# Design review: a minibinder for ketosteroid isomerase

The target is ketosteroid isomerase from Nocardiaceae.

Target sequence: MKAIFGHDASVNEERTSDSTQFAFNPLAISLSHHAIRGVDMTMIDVVDRYFVAAEAADVDELRRIYAPDATIWHNDGAGDLTVDEHLHNLAMLFGAMPSATFEVKRRSEVEGGVFQTHTFHGVLPDGTPVAVDAALFVGVADNRVTRIEEYFDAGAVAAVFAAVE

Starting binder sequence: SRLRREMERAFAEVSPGLSPEKRAALRSFLEELHEASDDEDLFDIVGPPAFIEAFFAYAKFLGLPGEDSPEVKARYARAARR

The predicted pose of the binder on its target:
Amino acid sequence: MKAIFGHDASVNEERTSDSTQFAFNPLAISLSHHAIRGVDMTMIDVVDRYFVAAEAADVDELRRIYAPDATIWHNDGAGDLTVDEHLHNLAMLFGAMPSATFEVKRRSEVEGGVFQTHTFHGVLPDGTPVAVDAALFVGVADNRVTRIEEYFDAGAVAAVFAAVE
Amino acid sequence: SRLRREMERAFAEVSPGLSPEKRAALRSFLEELHEASDDEDLFDIVGPPAFIEAFFAYAKFLGLPGEDSPEVKARYARAARR
């Protein structure tokens, strides 16, 4: 019974009186073509969509967001990963930590992509909370993620991997 | 901070041959790194080498040749120690 509205983005204030017959009415103008931005997304919108999908463990959506030849790199010595390799690893981690979240501290457009800093929060299978701080550059083109370069605390990441295998 | 100073020196070293657009892009990214480096939790955890690597990785993304030498990056990372 939650269908009426989660009540998120203020559709609630969309009073229908905006579509009056007054051609010069500013509300009528805003109502006539308050169109949804189809596939026209900013780079910030792409990255937000990516992390929403990641928090939902929605691997199919993540795959749609990646360009097919995207590469993913972490400062862990493993080199570049393909999308399939990266999504396999993410599915494993999210399966072990189903309530994971990303606390975004900074997210800024730069030429060719987005610079972000965040803290990943998870709960290990034994109930221990974990936090991993990271900085990353996300390359974006054509509404898709083309590159990830992520820098994180290797000790914290190693502890998470040890606990979820 | 020493990290800010060393990143500015790296910018001064790599930027003189850049087009105005590439120089502006590199400057904008450097300012994001400067602001991120003010977050003491992040700074203490990832450390100055990660910020230096991020600067040079982005410069390489912009197509700047020759400035991703491991020795150059190590020099700046060492100089940027707290």
């Amino acid at each position: 019974m939650k269908a009426i509205f989660g009540h998120d983005a203020s559709v609630n204030e969309e009073r229908t009186s905006d579509s009056t017959q007054f051609a010069f009415n500013p509300l009528a103008i805003s109502l006539s073509h308050h169109a949804i931005r189809g596939v026209d997304m900013t780079m910030i919108d792409v990255v937000d969509r990516y992390f929403v999908a990641a928090e939902a463990a929605d691997v199919d959506e993540l795959r749609r967001i990646y360009a097919p030849d995207a590469t993913i790199w972490h400062n862990d010595g493993a080199g570049d990963l393909t999308v399939d390799e990266h999504l396999h690893n993410l599915a494993m981690l999210f399966g072990a930590m189903p309530s994971a979240t990303f606390e975004v501290k900074r997210r800024s457009e730069v030429e060719g992509g987005v610079f972000q800093t965040h803290t990943f929060h998870g709960v290990l299978p034994d109930g221990t909370p974990v936090a991993v701080d990271a900085a990353l550059f996300v390359g974006v083109a054509d509404n898709r993620v083309t590159r990830i370069e992520e820098y994180f605390d290797a000790g914290a990441v190693a502890a998470v991997f040890a606990a979820v295998e | 901070s020493r990290l800010r100073r060393e990143m500015e020196r790296a910018f001064a070293e790599v930027s003189p041959g850049l087009s105005p657009e590439k120089r502006a892009a590199l400057r904008s990214f450097l300012e994001e790194l400067h602001e991120a480096s003010d977050d003491e939790d992040l700074f203490d955890i990832v450390g100055p080498p990660a910020f230096i690597e991020a600067f040079f990785a982005y410069a390489k993304f912009l197509g700047l040749p020759g400035e991703d030498s491991p020795e150059v990056k190590a020099r700046y990372a060492r100089a940027a120690r707290r």

Every complex described here is a computed model, and every binding outcome is a prediction drawn from those models, not a measurement.

## Helices 2 and 4 of the binder

Trial 1 puts valine in place of the binder's His34, a helix 2 residue with no lasting hold on the target. With this change, affinity is predicted to rise. Val34 makes no steady contact either, and the binder's Ala50 loses its packing against target Tyr151, so the contacts do not explain the gain. Val34 enters the baseline, the best design so far.

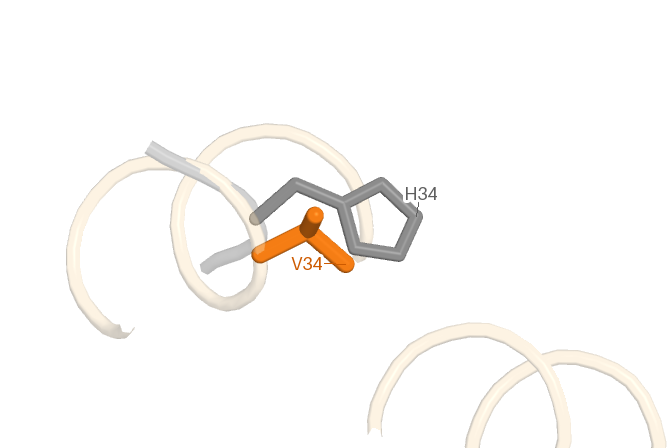
Valine in place of His34, with no target residue close enough to draw; close-ups show the old side chain in gray, the new one in orange and target residues in blue. Only one of the repeated predictions is pictured each time, with dashes for its possible hydrogen bonds; the discussion ignores those that don't recur across predictions.

Trial 2 tries phenylalanine in place of Tyr58 on binder helix 4. The tyrosine lies against target Val110 and Phe137 and hydrogen-bonds to the backbone of Glu111. Predicted binding is far worse than the baseline's, and the variant has no reliable pose. Phenylalanine keeps the ring and lacks only the hydroxyl, which suggests that the hydrogen bond is important in locating the binder.

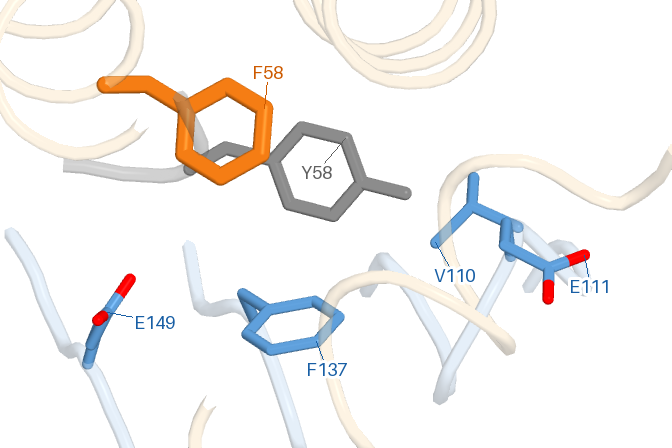
Phenylalanine in place of Tyr58, overlaid on the baseline pose with target Val110, Glu111, Phe137 and Glu149.

Trial 3 uses glutamine in place of Ala25, which rests against target Glu111 from binder helix 2. For this variant, the interface is expected to bind far worse. The model cannot place the binder with confidence. A methyl group suits a close approach, and there may be no room for anything longer.

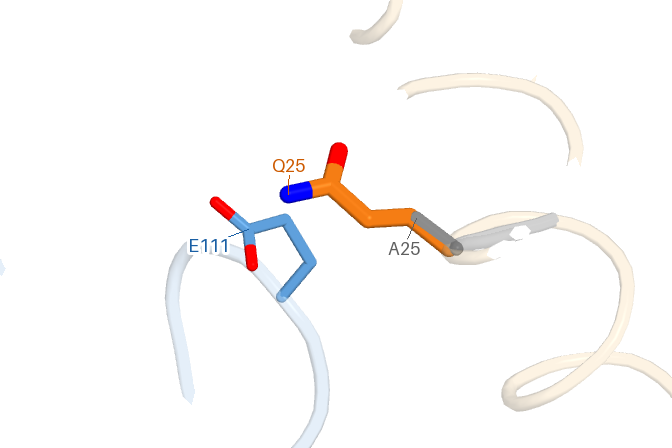
Glutamine in place of Ala25, overlaid on the baseline pose with target Glu111.

Trial 4 puts glutamate in place of the binder's Tyr58, with its ring against target Val110 and Phe137 and its bond to the Glu111 backbone. The computed outcome is a large loss of binding. No dependable complex emerges. Glutamate probably fails to replace either the ring or the hydroxyl, and it brings negative charge to a nonpolar patch beside an acidic residue.

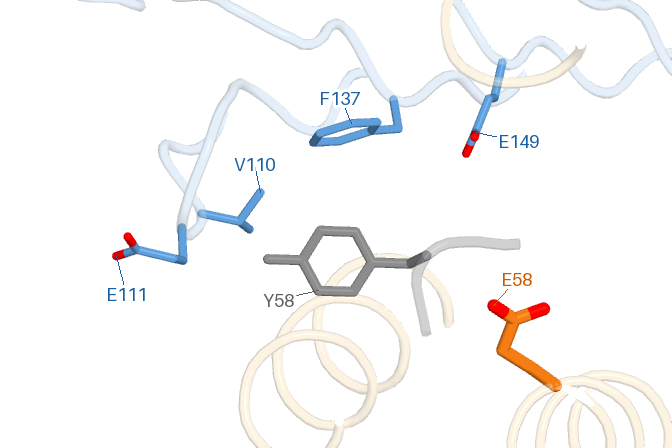
Glutamate in place of Tyr58, overlaid on the baseline pose with target Val110, Glu111, Phe137 and Glu149.

## The target's strands

Trial 5 tests methionine in place of Leu42, which nestles against target Thr117, Asp133 and Ala134 from binder helix 3. Should the binder carry this change, its predicted affinity falls sharply. Met42 retains only the Ala134 contact, and the salt bridge from binder Asp39 to target Lys105 disappears. Both side chains are hydrophobic, so shape is the likely difference: branched leucine seems to fill this site better than a flexible, linear chain.

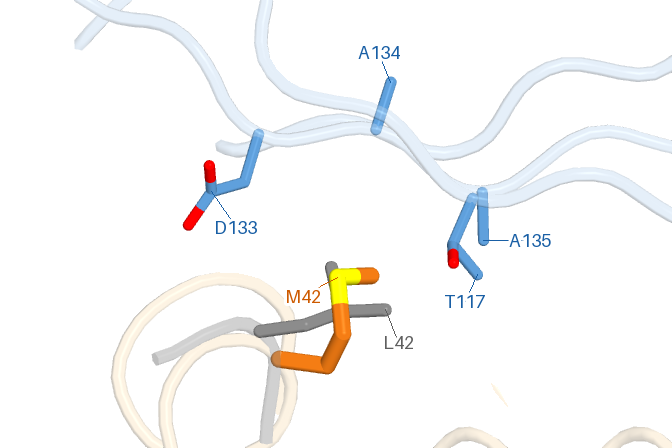
Methionine in place of Leu42, with target Thr117, Asp133, Ala134 and Ala135.

Trial 6 introduces arginine in place of Ser28, a residue of binder helix 2 with no consistent target contact. Modelled binding after the change is better than the baseline's. Arg28 hydrogen-bonds to the backbone of target Glu109, and binder Glu53 gains packing against target Trp73. Arginine's length probably lets it reach a strand that serine cannot, and its positive charge should suit this acidic stretch. Arg28 joins Val34 in the baseline.

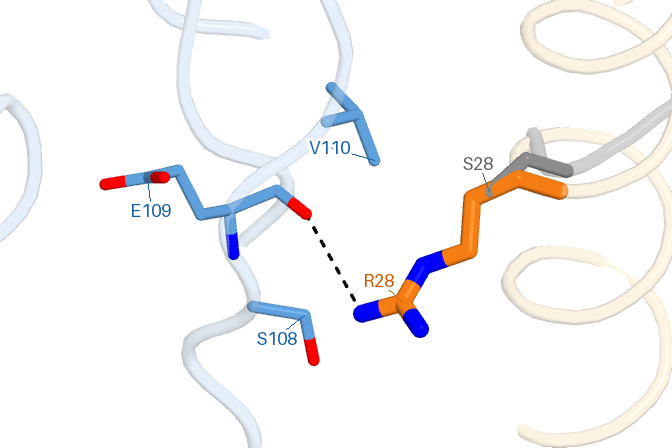
Arginine in place of Ser28, with target Ser108, Glu109 and Val110.

## Helix 4, from target Tyr151 to the Glu111 loop

Trial 7 puts glutamate in place of the binder's Ala54, which sits against target Tyr151. The resulting interface is predicted to bind far worse. The binder's position becomes uncertain. A plausible cause is that the carboxylate would be partly buried and close to the like charge of target Glu149.

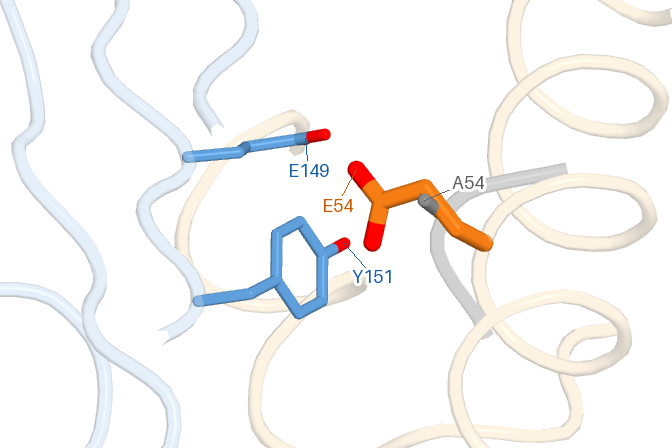
Glutamate in place of Ala54, overlaid on the baseline pose with target Glu149 and Tyr151.

Trial 8 tries valine in place of the binder's Ala50, one helical turn away, which touches target Tyr151 in the current baseline. The predicted outcome is no real change in binding. Val50 meets the same tyrosine and finds no new partner, so the extra bulk appears to be tolerated without being useful. The baseline keeps alanine.

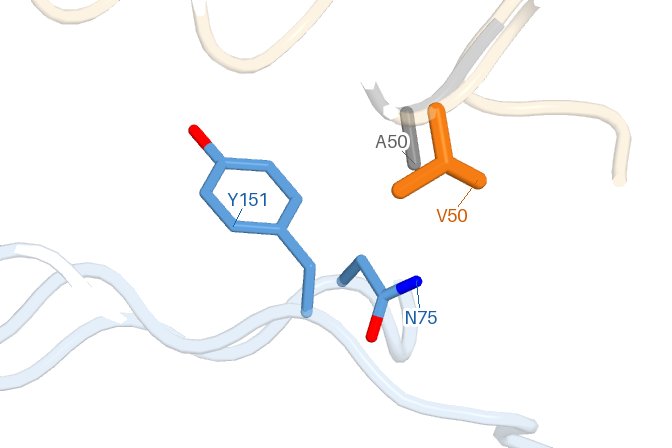
Valine in place of Ala50, with target Asn75 and Tyr151.

Trial 9 uses leucine in place of the binder's Phe61, whose ring lies on target Gly112 and Phe137. With leucine here, affinity is expected to drop steeply. The model yields no trustworthy arrangement of the two proteins. Glycine leaves the target's backbone exposed, and a flat ring probably covers it and the nearby phenylalanine in a way that smaller leucine cannot.

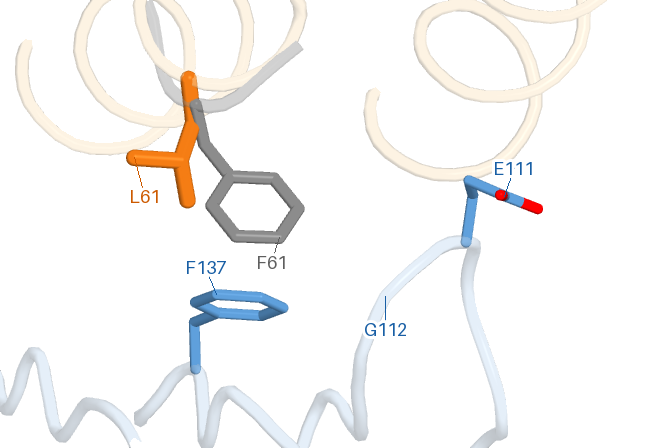
Leucine in place of Phe61, overlaid on the baseline pose with target Glu111, Gly112 and Phe137.

Trial 10 puts tyrosine in place of the binder's Leu62, which only grazes target Glu111. Computed binding falls far below that of the baseline. No convincing pose is found. The larger, rigid ring may crowd the target's loop or disturb the binder's own packing; a light contact need not mean spare room.

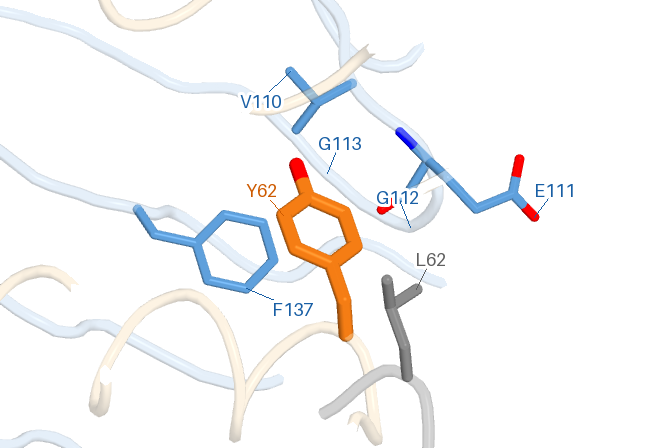
Tyrosine in place of Leu62, overlaid on the baseline pose with target Val110, Glu111, Gly112, Gly113 and Phe137.

Trial 11 tests leucine in place of the binder's Ala54, the small residue against target Tyr151. For this variant, the modelled interface binds about the same. Leu54 keeps Tyr151 and also reaches target Phe115, Ala135, Leu136 and Glu149. Binder Lys22 gains a salt bridge to target Glu111, while binder Glu35 and Ala57 gain packing on target Arg106 and Glu149, respectively.

However, binder Arg28 loses its hydrogen bond, and binder Ile45 and Glu53 lose their packing on target Asp133 and Trp73. The gains and losses seem to cancel, and the baseline keeps alanine. Since leucine fits, glutamate's trouble here is more likely charge than size.

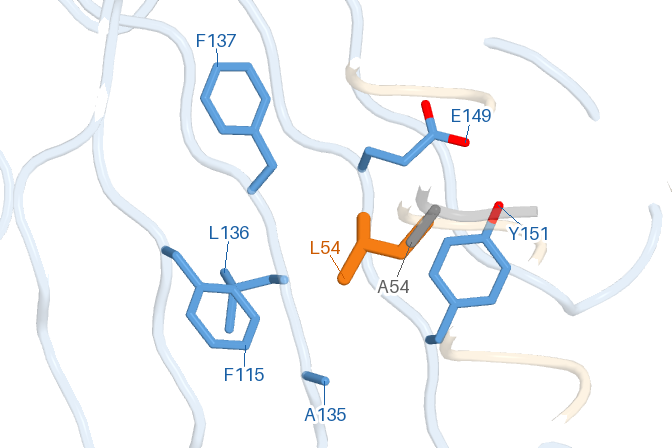
Leucine in place of Ala54, with target Phe115, Ala135, Leu136, Phe137, Glu149 and Tyr151.

## Along helix 2

Trial 12 puts isoleucine in place of the binder's Ala25, next to target Glu111. The predicted outcome is a large loss of binding. The complex cannot be modelled with confidence. Polar glutamine and nonpolar isoleucine fare alike here, which points to size as the limit.

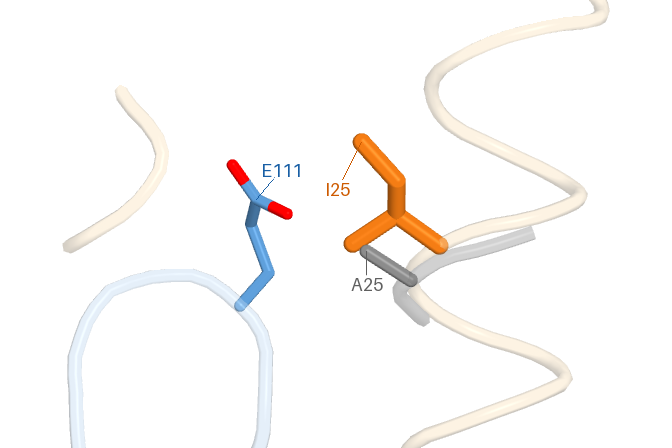
Isoleucine in place of Ala25, with target Glu111.

Trial 13 tries valine in place of Asp39, which forms a salt bridge with target Lys105 from the end of binder helix 2. Should the binder carry valine, its computed affinity falls a long way. It has no well-defined pose. Losing the charge pair may be responsible, though valine could also suit the backbone poorly where the helix ends.

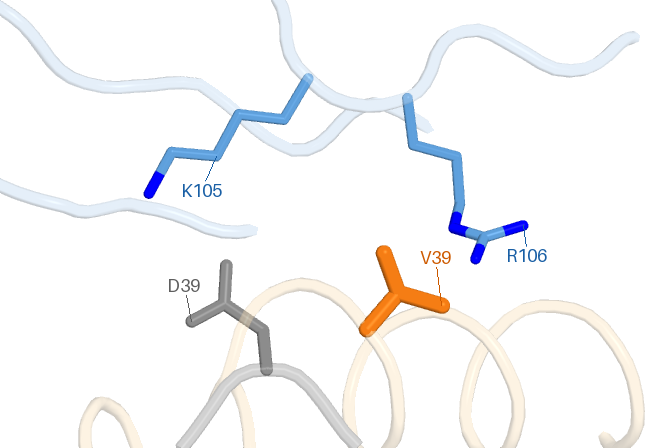
Valine in place of Asp39, overlaid on the baseline pose with target Lys105 and Arg106.

Trial 14 uses glutamate in place of the binder's Leu33, which presses on target Phe115. Binding is predicted to be much weaker than the baseline's. The model settles on no reliable complex. Leu33 shares this aromatic ring with binder Phe29 and Ala36, and burying a charge in that nonpolar cluster is probably costly.

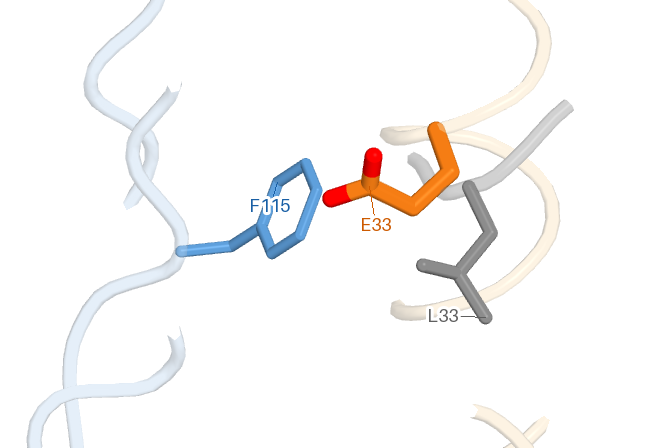
Glutamate in place of Leu33, overlaid on the baseline pose with target Phe115.

## Helices 1 and 4 of the binder

Trial 15 puts leucine in place of Met7, on binder helix 1, which has no steady contact with the target. The interface of this variant is predicted to bind far better. Leu7 also stays clear of the target, but contacts shift elsewhere: binder Glu40 and Phe43 now pack against target Thr117, and binder Leu42 reaches target Phe152. Binder Glu32, Ile45 and Glu53 give up packing on target Ser108, Asp133 and Trp73, respectively.

The effect appears indirect. Leucine may firm up the binder's fold and seat helix 3 better, although the contacts cannot establish this. Leu7 is carried into the baseline.

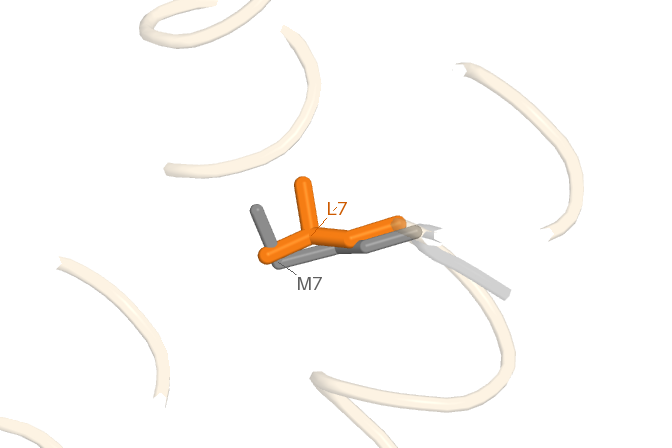
Leucine in place of Met7, with no target residue close enough to draw.

Trial 16 tests leucine in place of the binder's Tyr58, still set against target Val110 and Phe137 and bonded to the Glu111 backbone. The expected outcome is a large loss of binding. The binder cannot be positioned reliably. Aromatic, acidic and aliphatic replacements all fare poorly, consistent with a need for a hydrogen-bond donor held at the tip of a ring.

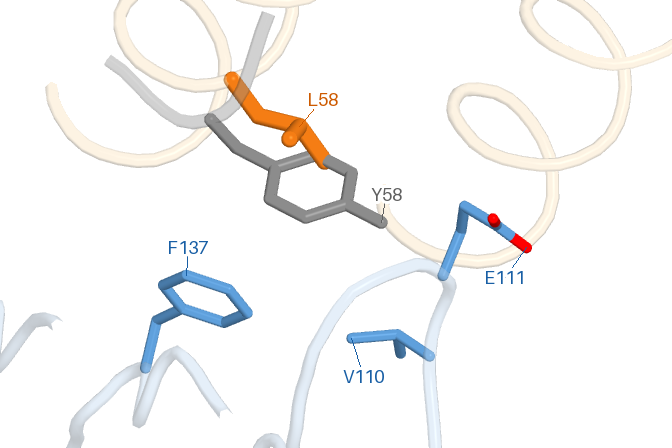
Leucine in place of Tyr58, overlaid on the baseline pose with target Val110, Glu111 and Phe137.

## What the target wants from a binder

The best design is that of trial 15, carrying Leu7, Arg28 and Val34. It has a confidently modelled interface and is predicted to bind far better than the starting binder.

Final binder sequence: SRLRRELERAFAEVSPGLSPEKRAALRRFLEELVEASDDEDLFDIVGPPAFIEAFFAYAKFLGLPGEDSPEVKARYARAARR

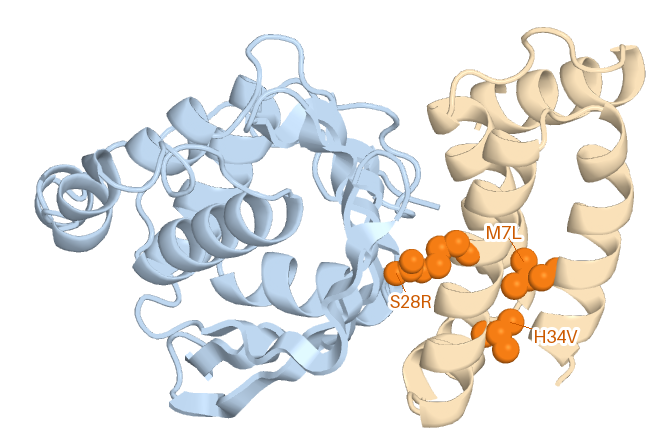
The whole final complex, with the target in pale blue, the binder in pale orange and side chains that differ from the start as orange spheres.

The predictions favor a nonpolar center with well-matched shapes. On the binder, that means Tyr58 on target Val110 and Phe137 with its bond to the Glu111 backbone, Phe61 over target Gly112 and Phe137, Leu33 on target Phe115, and Leu42 against target residues 133 to 135 and Phe152. Binder Phe29 also covers this center, though it is untested.

Around the edge, they favor polar partners: binder Arg28 for the backbone of target Glu109, and the untested Glu32 and Glu35 for target Arg106. Binder Asp39 is worth keeping, even though its salt bridge is absent from the final model. So are Leu7 and Val34, which improve predicted binding without steady target contact.

The models argue against bulk at binder position 25, tyrosine at 62, negative charge at 33 or 54, and even conservative replacements at 42, 58 and 61. Larger nonpolar residues at 50 and 54 are tolerated but bring no predicted gain, even where they touch more of the target.